# Substitutions in an antibody Fv against a YabP/YqfC family sporulation protein

The target was a YabP/YqfC family sporulation protein from Bacillota, or possibly one domain of it: MQNEIRQSILTLENQSRLALTGVERVDSFSDREIRLTVGGKKARIEGSKLKVLSFSEGSGNFTASGNVDSIRFSQTVKGASHLFK

The starting Fv, with its heavy (HC) and light (LC) chains each numbered sequentially, was: VH: DVQLQESGPSLVKPSQTLSLTCSVTGDSVSSEFWSWIRKFPGNRLEYMGYVDEDGDTGYNPSLKSRISITRDTSKNQYYLDLNSVTTEDTATYYCANVPRFYWGQGTLVTVSA VL: DIVLTQSPATLSVTPGNSVSLSCRASQSIINFLHWYQQKSHESPRLLIKYASSLASGIPSRFSGSGSGTDFTLSINSVETEDFGMYFCQQSYSELATFGGGTKLEIK

A model of the two together, with the target as the first chain:
């Protein structure tokens, strides 16, 4: 392995300021929802008045503000190759 | 690697529905955002809309009720239907996964009587 | 709608010289701005993502800078294969938008 396994750390202050590390890309966002890819998984942040404050693609550091109602992670569904295990 | 390939008619008559298919390999159509984008003569690009991993859609307001984007997860394909076309819909149509920066090769569709 | 305005529309340059292309957004998009190259009869090729990150396989003579509303694509020592169309694209809103493009041509 040429790269270290990237850590993902979530910090949420007062349900209103979020920082997440290990973010690979920002898939979409609006004032009500942010969708990210982190550690090969999908993350969804739902709320109101959401605003992305920063994203560094190189370091994977992501910050946002707003009223955060929920944060949800989902697994990546594997393709047909998993049928041969 | 992810590959996207457009297919469908190259000529459509005014007032008909333009229907295109995007075949996706290397990833699942049910797990990402999948978009249609077109390039007009004169090199203007227009984002038409997407279907997301939940099967929900978002459309460019300029296309309003004329556009429909759907998918078939069993075939790993997604589709564009554009109703009531006019000659102003003549363009090269691309399927794309914009968050991952993948593009198909594009297919020219001419709308002509 | 987030409008991206590219300038100049056409830029003529002698190979070996350096150029800068401008993209301006109608509102702040932070660094959610990406640059593509498109040659005739080809699909867009990603050059720069998130304002300044060089895409995989892209020569280091390409670089991007800016944040907020003003963005620049720079090409050091332009090569003959660099001629073509250049587009900026934002991913700050739910629906992407594109700039009108800059044509880079040989002087």
């Amino acid at each position: 392995m040429q790269n270290e396994i990237r850590q993902s750390i979530l910090t949420l202050e007062n349900q209103s300021r979020l920082a997440l590390t290990g973010v690979e890309r920002v898939d979409s966002f609006s004032d009500r929802e942010i969708r990210l890819t982190v550690g090969g998984k999908k993350a969804r942040i739902e709320g109101s008045k959401l605003k992305v404050l920063s994203f560094s693609e190189g370091s994977g550091n992501f910050t946002a503000s707003g009223n955060v109602d929920s944060i949800r992670f989902s697994q990546t569904v594997k393709g047909a190759s998993h049928l041969f295990k | 690697d992810v590959q996207l390939q457009e297919s469908g008619p190259s000529l459509v008559k005014p007032s008909q529905t333009l229907s295109l298919t995007c075949s996706v390999t290397g990833d699942s159509v049910s797990s990402e955002f999948w978009s249609w984008i077109r390039k007009f003569p004169g090199n203007r690009l227009e984002y038409m809309g997407y279907v997301d991993e939940d099967g929900d859609t978002g459309y460019n307001p300029s296309l309003k009720s004329r556009i429909s984007i759907t998918r078939d997860t069993s075939k790993n394909q997604y589709y564009l239907d554009l109703n009531s076309v006019t000659t102003e819909d003549t363009a090269t149509y691309y399927c794309a996964n914009v968050p991952r920066f993948y593009w198909g090769q594009g297919t020219l569709v001419t709308v002509s009587a | 709608d987030i409008v991206l305005t590219q300038s100049p529309a056409t830029l003529s340059v002698t190979p070996g010289n350096s150029v800068s292309l401008s993209c301006r957004a109608s509102q702040s998009i932070i660094n959610f701005l990406h640059w593509y190259q498109q040659k005739s009869h080809e699909s867009p090729r990603l050059l720069i993502k998130y304002a300044s990150s060089l895409a995989s396989g892209i020569p280091s003579r390409f670089s991007g800078s800016g944040s907020g509303t003003d963005f620049t694509l720079s090409i050091n020592s332009v090569e003959t294969e660099d001629f073509g169309m250049y587009f900026c694209q934002q991913s700050y809103s739910e629906l992407a938008t594109f700039g009108g493009g800059t044509k880079l041509e040989i002087k």

All structures and outcomes here were computed, not measured.

## LC N31D and LC S53T

Taken together, LC N31D and S53T appeared to disfavor predicted binding, so the starting Fv remained the working design. LC N31, in CDR-L1, had hydrogen-bonded to the backbone of target F55. Aspartate only grazed that residue, perhaps because it lacks the amide's donor group. LC position 53 stayed at the fringe of target E57.

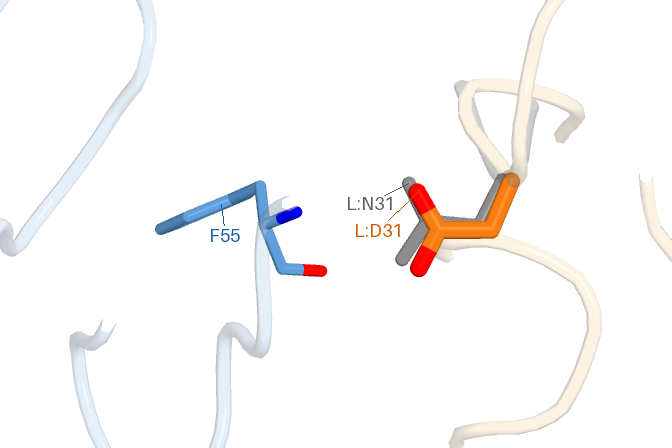
LC N31D beside target F55, with the old side chain gray, the new one orange and the target blue. Only one of the repeated predictions is pictured each time, with dashes for its possible hydrogen bonds; the text follows the consensus of the predictions, so the two can differ.

## HC S31D and LC Y92P

Against the working design, HC S31D with LC Y92P was predicted to bind more strongly, and both were kept. In CDR-L3, tyrosine had packed only against target F29, whereas proline lay along target V26 through F29 and made a backbone-to-backbone hydrogen bond with F29. Its ring may have shaped the loop to fit that strand, and LC S93 now reached F29 too. In CDR-H1, serine had merely brushed target K42, while aspartate rested on target T76 and V77 and hydrogen-bonded to the backbone of V77 and K78.

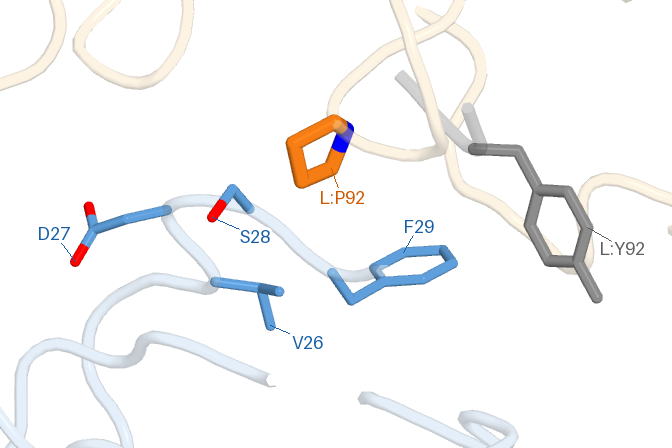
LC Y92P along target V26, D27, S28 and F29, with the old binder superposed on the new pose.

## HC S28Q, LC S53A and LC P92V

HC S28Q with LC S53A and P92V greatly weakened the modelled association and was discarded. Valine kept only target F29 among proline's partners and lost the backbone hydrogen bond, suggesting that a small hydrophobic side chain was not enough. HC Q28 gave up serine's contact with target V77, while LC position 53 remained peripheral.

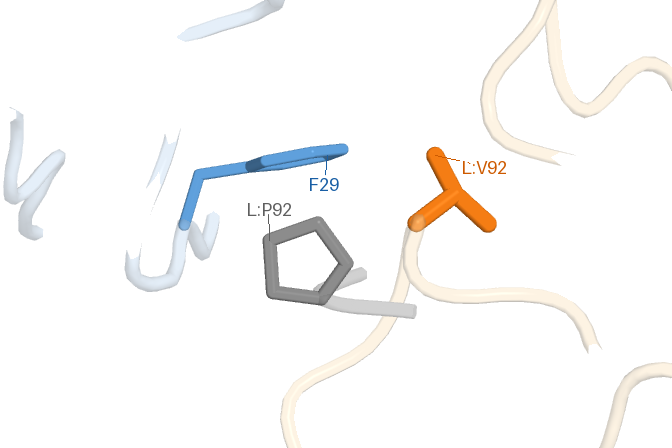
LC P92V beside target F29, with the old binder superposed on the new pose.

## HC F33Y, LC F32V and LC S93D

If tested, HC F33Y with LC F32V and S93D would be expected to fall far behind the working design. LC F32 had spanned a hydrophobic patch of target V26, F29, V52 and F55, and the shorter valine reached only V26 and F29. HC Y33 held target R35 but lost D27 and S28, and LC D93 slipped off target F29. Any of these packing losses could have contributed.

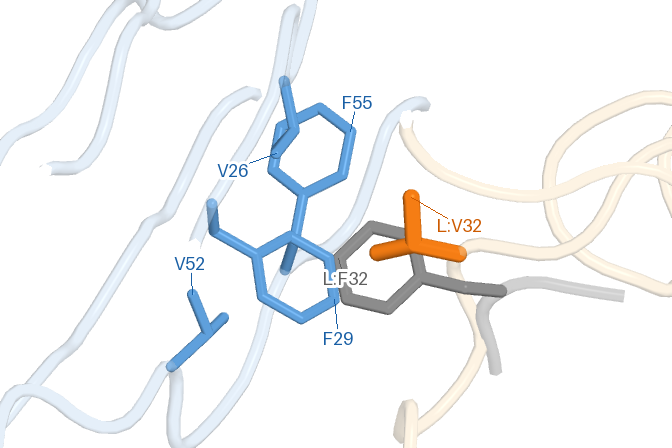
LC F32V among target V26, F29, V52 and F55.

## HC S30I

On its own, HC S30I appeared neutral for predicted binding and was not adopted. Isoleucine packed against target V77, which serine had only skimmed, so extra hydrophobic contact from this part of CDR-H1 seemed to offer little.

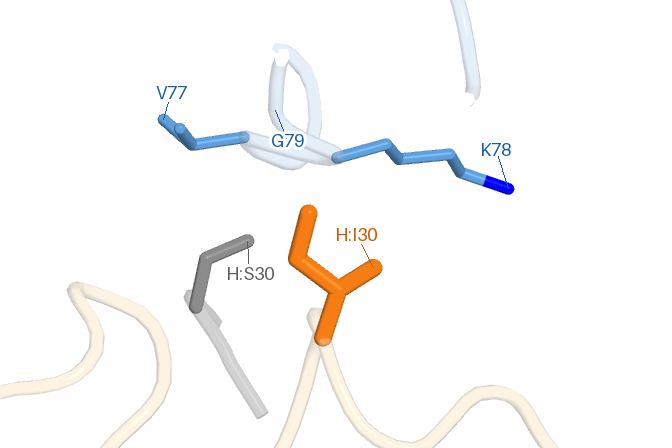
HC S30I near target V77, K78 and G79.

## LC F32K and LC S53P

The candidate with LC F32K and S53P was far weaker than the working design in the prediction. It could not be placed reliably on the target, leaving no new contacts to interpret. Lysine plausibly suited the hydrophobic patch poorly, although proline could also have distorted CDR-L2.

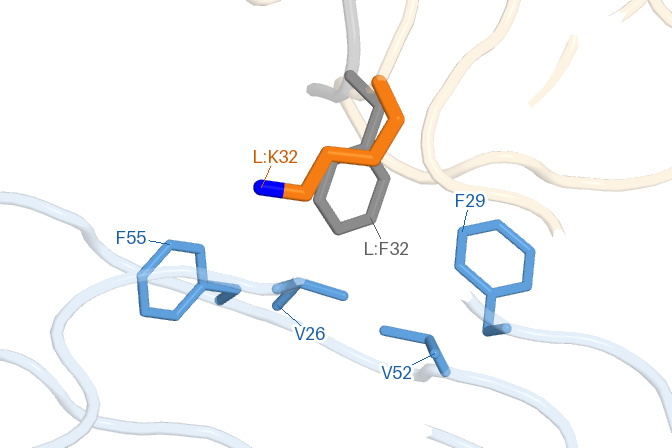
LC F32K with target V26, F29, V52 and F55.

## HC P99Y, LC P92H and LC E94V

Relative to the working design, HC P99Y with LC P92H and E94V sharply weakened the computed association. LC H92 retained target F29 packing but lost the rest of the strand and the backbone bond, as valine had. In CDR-H3, tyrosine added target S28 to proline's D27 contact, and LC position 94 stayed marginal.

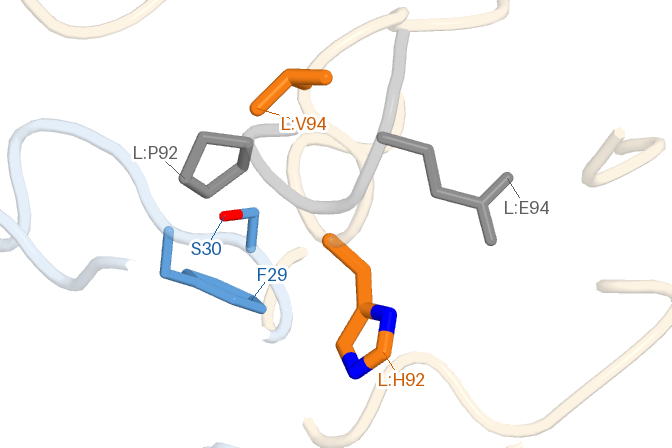
LC P92H and E94V near target F29 and S30, with the old binder superposed on the new pose.

## HC D27W and LC P92F

HC D27W with LC P92F was predicted to come out behind the working design. Phenylalanine behaved like the original LC Y92, packing against target F29 alone without the backbone bond. HC D27 had scarcely reached target K78, and tryptophan found no stable partner.

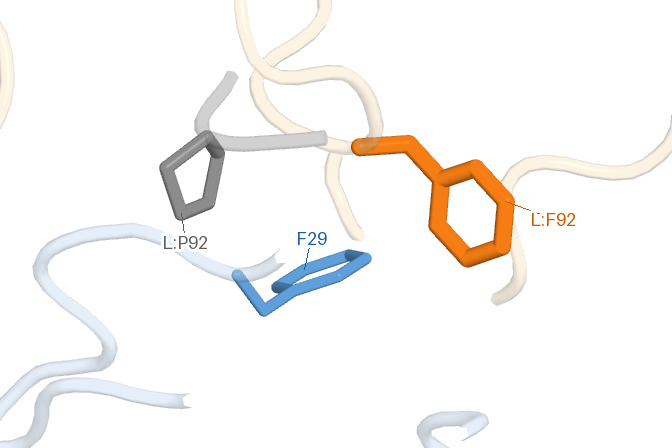
LC P92F beside target F29, with the old binder superposed on the new pose.

## HC P99Y and LC I30V

As a pair, HC P99Y and LC I30V appeared to disfavor binding in the model and were dropped. HC P99 had rested on target D27, and LC I30 on target V52 and L53, but both replacements made only glancing contacts. HC D31 also lost its backbone bonds to target V77 and K78, hinting at a wider shift in the fit.

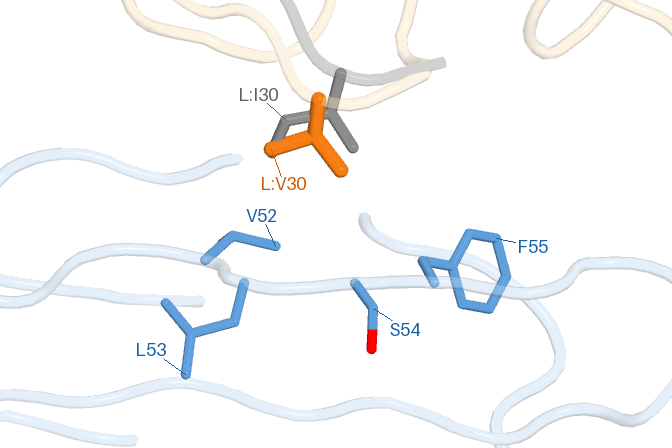
LC I30V near target V52, L53, S54 and F55.

## HC D31Q

HC D31Q was equivalent to the working design in predicted binding, so aspartate stayed. Glutamine kept the packing against target V77 but lost T76 and the backbone hydrogen bonds. Those bonds were therefore probably less important than they looked, and a poor explanation for the earlier setbacks.

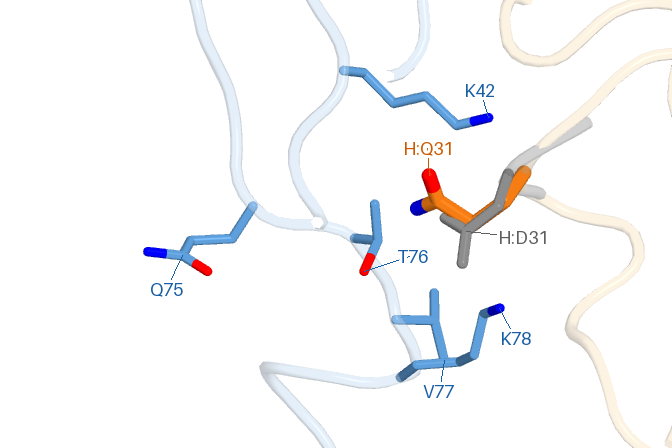
HC D31Q with target K42, Q75, T76, V77 and K78.

## LC S93K

LC S93K strengthened the predicted association and joined the working design. Serine and lysine both packed against target F29, so the contacts did not explain the gain. Lysine's long aliphatic stem may simply have covered the ring better.

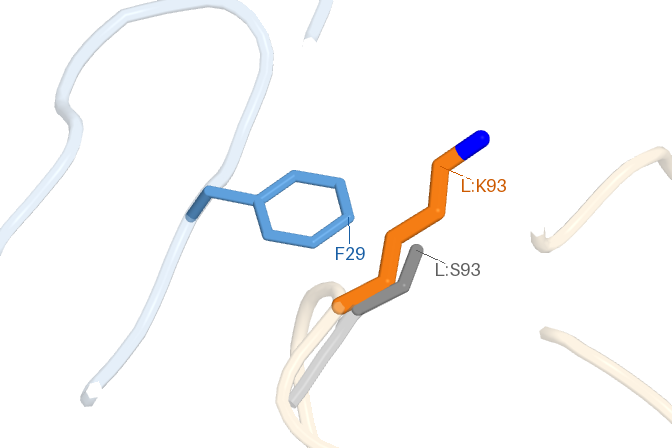
LC S93K beside target F29.

## HC D31G, HC R100Y and LC K93L

In a test, HC D31G and R100Y with LC K93L would be expected to trail the new working design. Glycine abandoned the contacts with target T76 through K78. Tyrosine replaced a like-charge pairing with target R25 by a hydrogen bond, seemingly a favorable trade. Leucine still lay against target F29 but removed the newly gained lysine, and these effects could not be separated.

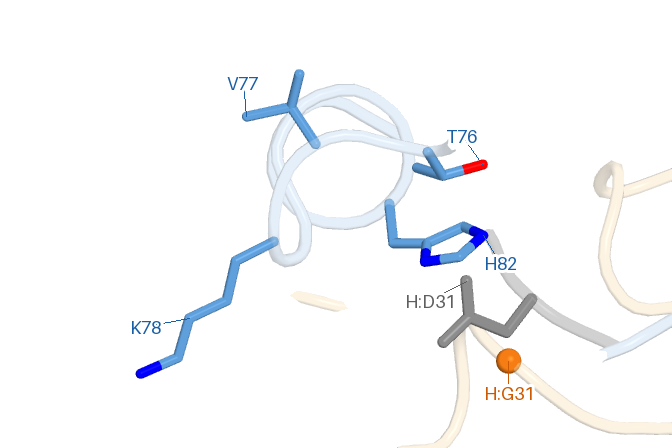
HC D31G with target T76, V77, K78 and H82.

## LC P92E and LC K93I

Together, LC P92E and K93I appeared to disfavor computed binding, and neither was kept. Glutamate preserved the backbone bond to target F29 and packing with V26 and F29, but lost D27 and S28. Isoleucine still met F29. Keeping that backbone bond was apparently insufficient once proline and lysine were both gone.

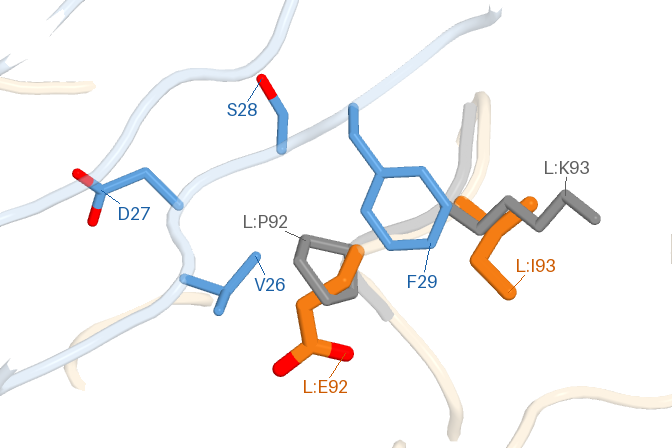
LC P92E and K93I along target V26, D27, S28 and F29.

## HC R100A

Compared with the working design, HC R100A was predicted to bind about equally, and arginine was retained. It had packed against target R25 while sitting close to the positive charges of both R25 and K78. Alanine made no lasting contact, so lost packing and relieved repulsion may have cancelled. HC E32 also gained a salt bridge to target K78.

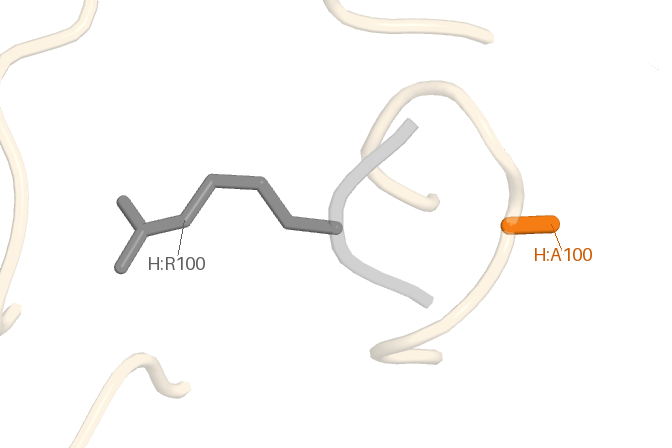
HC R100A, with the old binder superposed on the new pose and no target residue near enough to draw.

## HC D52Q, LC K49R and LC E94Y

HC D52Q with LC K49R and E94Y weakened the modelled association and was set aside. In CDR-H2, glutamine exchanged a salt bridge to target R35 for a hydrogen bond and packing, although HC D56 picked up a bridge to that arginine. LC R49, in the framework, preserved the salt bridge to target E57, and LC Y94 kept a backbone bond to target F29. The missing charge at HC position 52 may have mattered, as may LC F32 losing target V26.

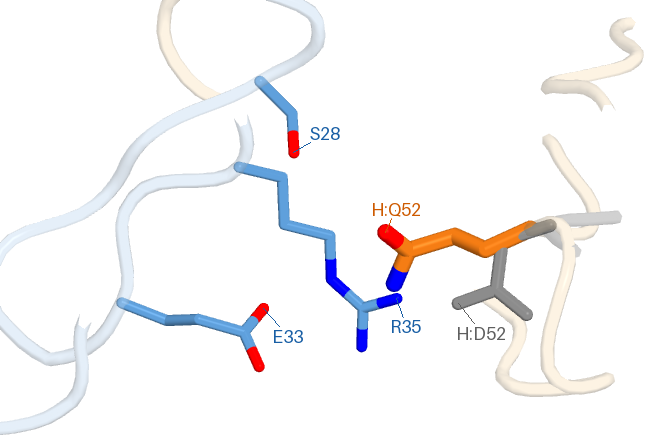
HC D52Q near target S28, E33 and R35.

## HC D27N, HC F33Y and LC K49N

The prediction placed HC D27N and F33Y with LC K49N behind the working design. The short, neutral LC N49 lost lysine's salt bridge and packing with target E57. HC Y33 gained hydrogen bonds to target S28 and R35 but again lost D27, while HC N27 gave up only a faint contact with target K78. The new hydrogen bonds apparently did not cover the losses.

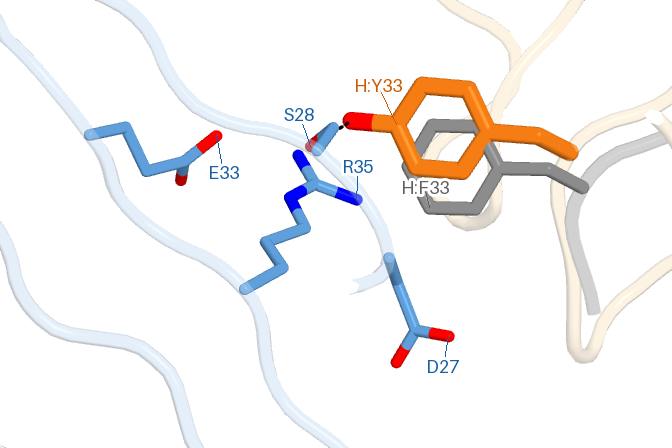
HC F33Y among target D27, S28, E33 and R35.

## LC I30P and LC F32Y

In combination, LC I30P and F32Y appeared to disfavor predicted binding heavily and were rejected. Proline lost isoleucine's hold on target V52, and tyrosine kept only F29 of the target's hydrophobic patch. Either a hydroxyl that was costly to bury or a reshaped CDR-L1 could have been responsible.

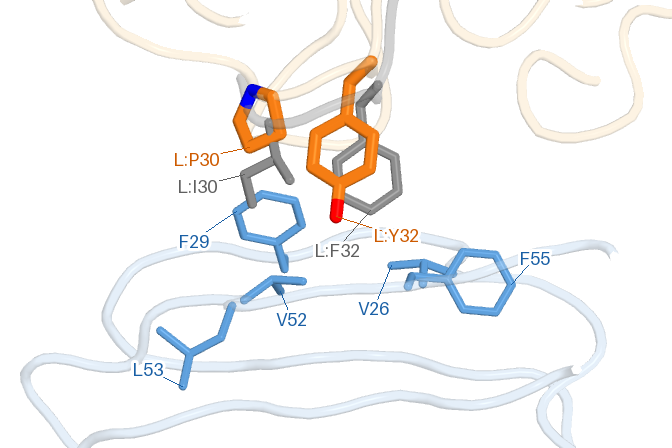
LC F32Y and I30P with target V26, F29, V52, L53 and F55.

## HC E53D, HC P99I and LC I30V

Against the working design, HC E53D and P99I with LC I30V gave stronger predicted binding, and all three were kept. HC I99 packed against target R25 as well as proline's partner, D27. The shorter HC D53 preserved the salt bridge to target R35, and LC V30 still met target V52, although HC E32 lost its bridge to target K42. The added packing was a plausible cause, but no candidate isolated it.

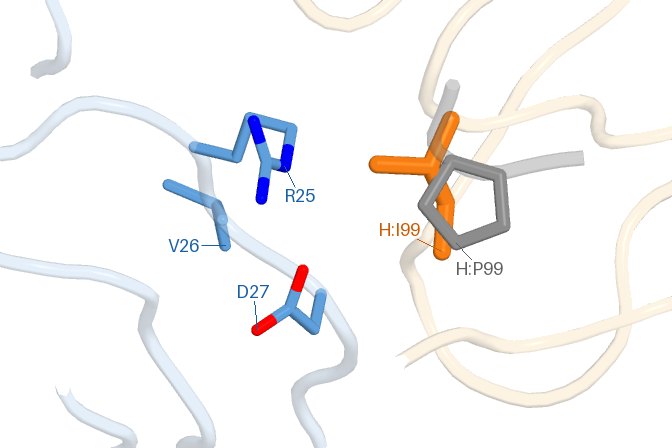
HC P99I beside target R25, V26 and D27.

## The final design

The best design carried HC S31D, E53D and P99I with LC I30V, Y92P and S93K. It had a confidently modelled interface and ranked far above the starting Fv.

Its sequence was: VH: DVQLQESGPSLVKPSQTLSLTCSVTGDSVSDEFWSWIRKFPGNRLEYMGYVDDDGDTGYNPSLKSRISITRDTSKNQYYLDLNSVTTEDTATYYCANVIRFYWGQGTLVTVSA VL: DIVLTQSPATLSVTPGNSVSLSCRASQSIVNFLHWYQQKSHESPRLLIKYASSLASGIPSRFSGSGSGTDFTLSINSVETEDFGMYFCQQSPKELATFGGGTKLEIK

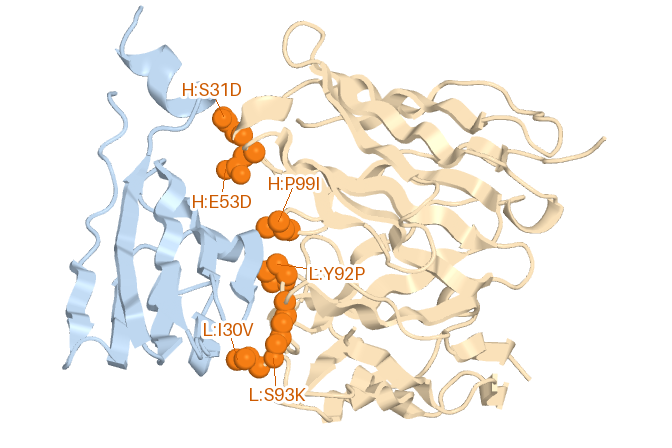
The final complex, with the target pale blue, the binder pale orange and side chains that differ from the start as orange spheres.

## What this target wants from a binder

The predictions favored a light chain fitted to target V26, F29, V52 and F55. That meant phenylalanine at LC 32, a branched aliphatic residue at LC 30, proline at LC 92 for backbone pairing and close packing along the strand, and lysine at LC 93. The better designs also kept an amide at LC 31 for the target F55 backbone, and a positive charge at LC 49 for target E57.

On the heavy chain, they favored acidic residues at HC 52 to 54 facing target R35 and R44, phenylalanine at HC 33 and, more tentatively, isoleucine at HC 99. HC 30, 31 and 100 each tolerated a lone substitution. The changes to avoid were replacing LC F32, P92 or K93, removing the charge at LC 49 or HC 52, and placing tyrosine at HC 33 or 99, although each was seen only alongside other substitutions.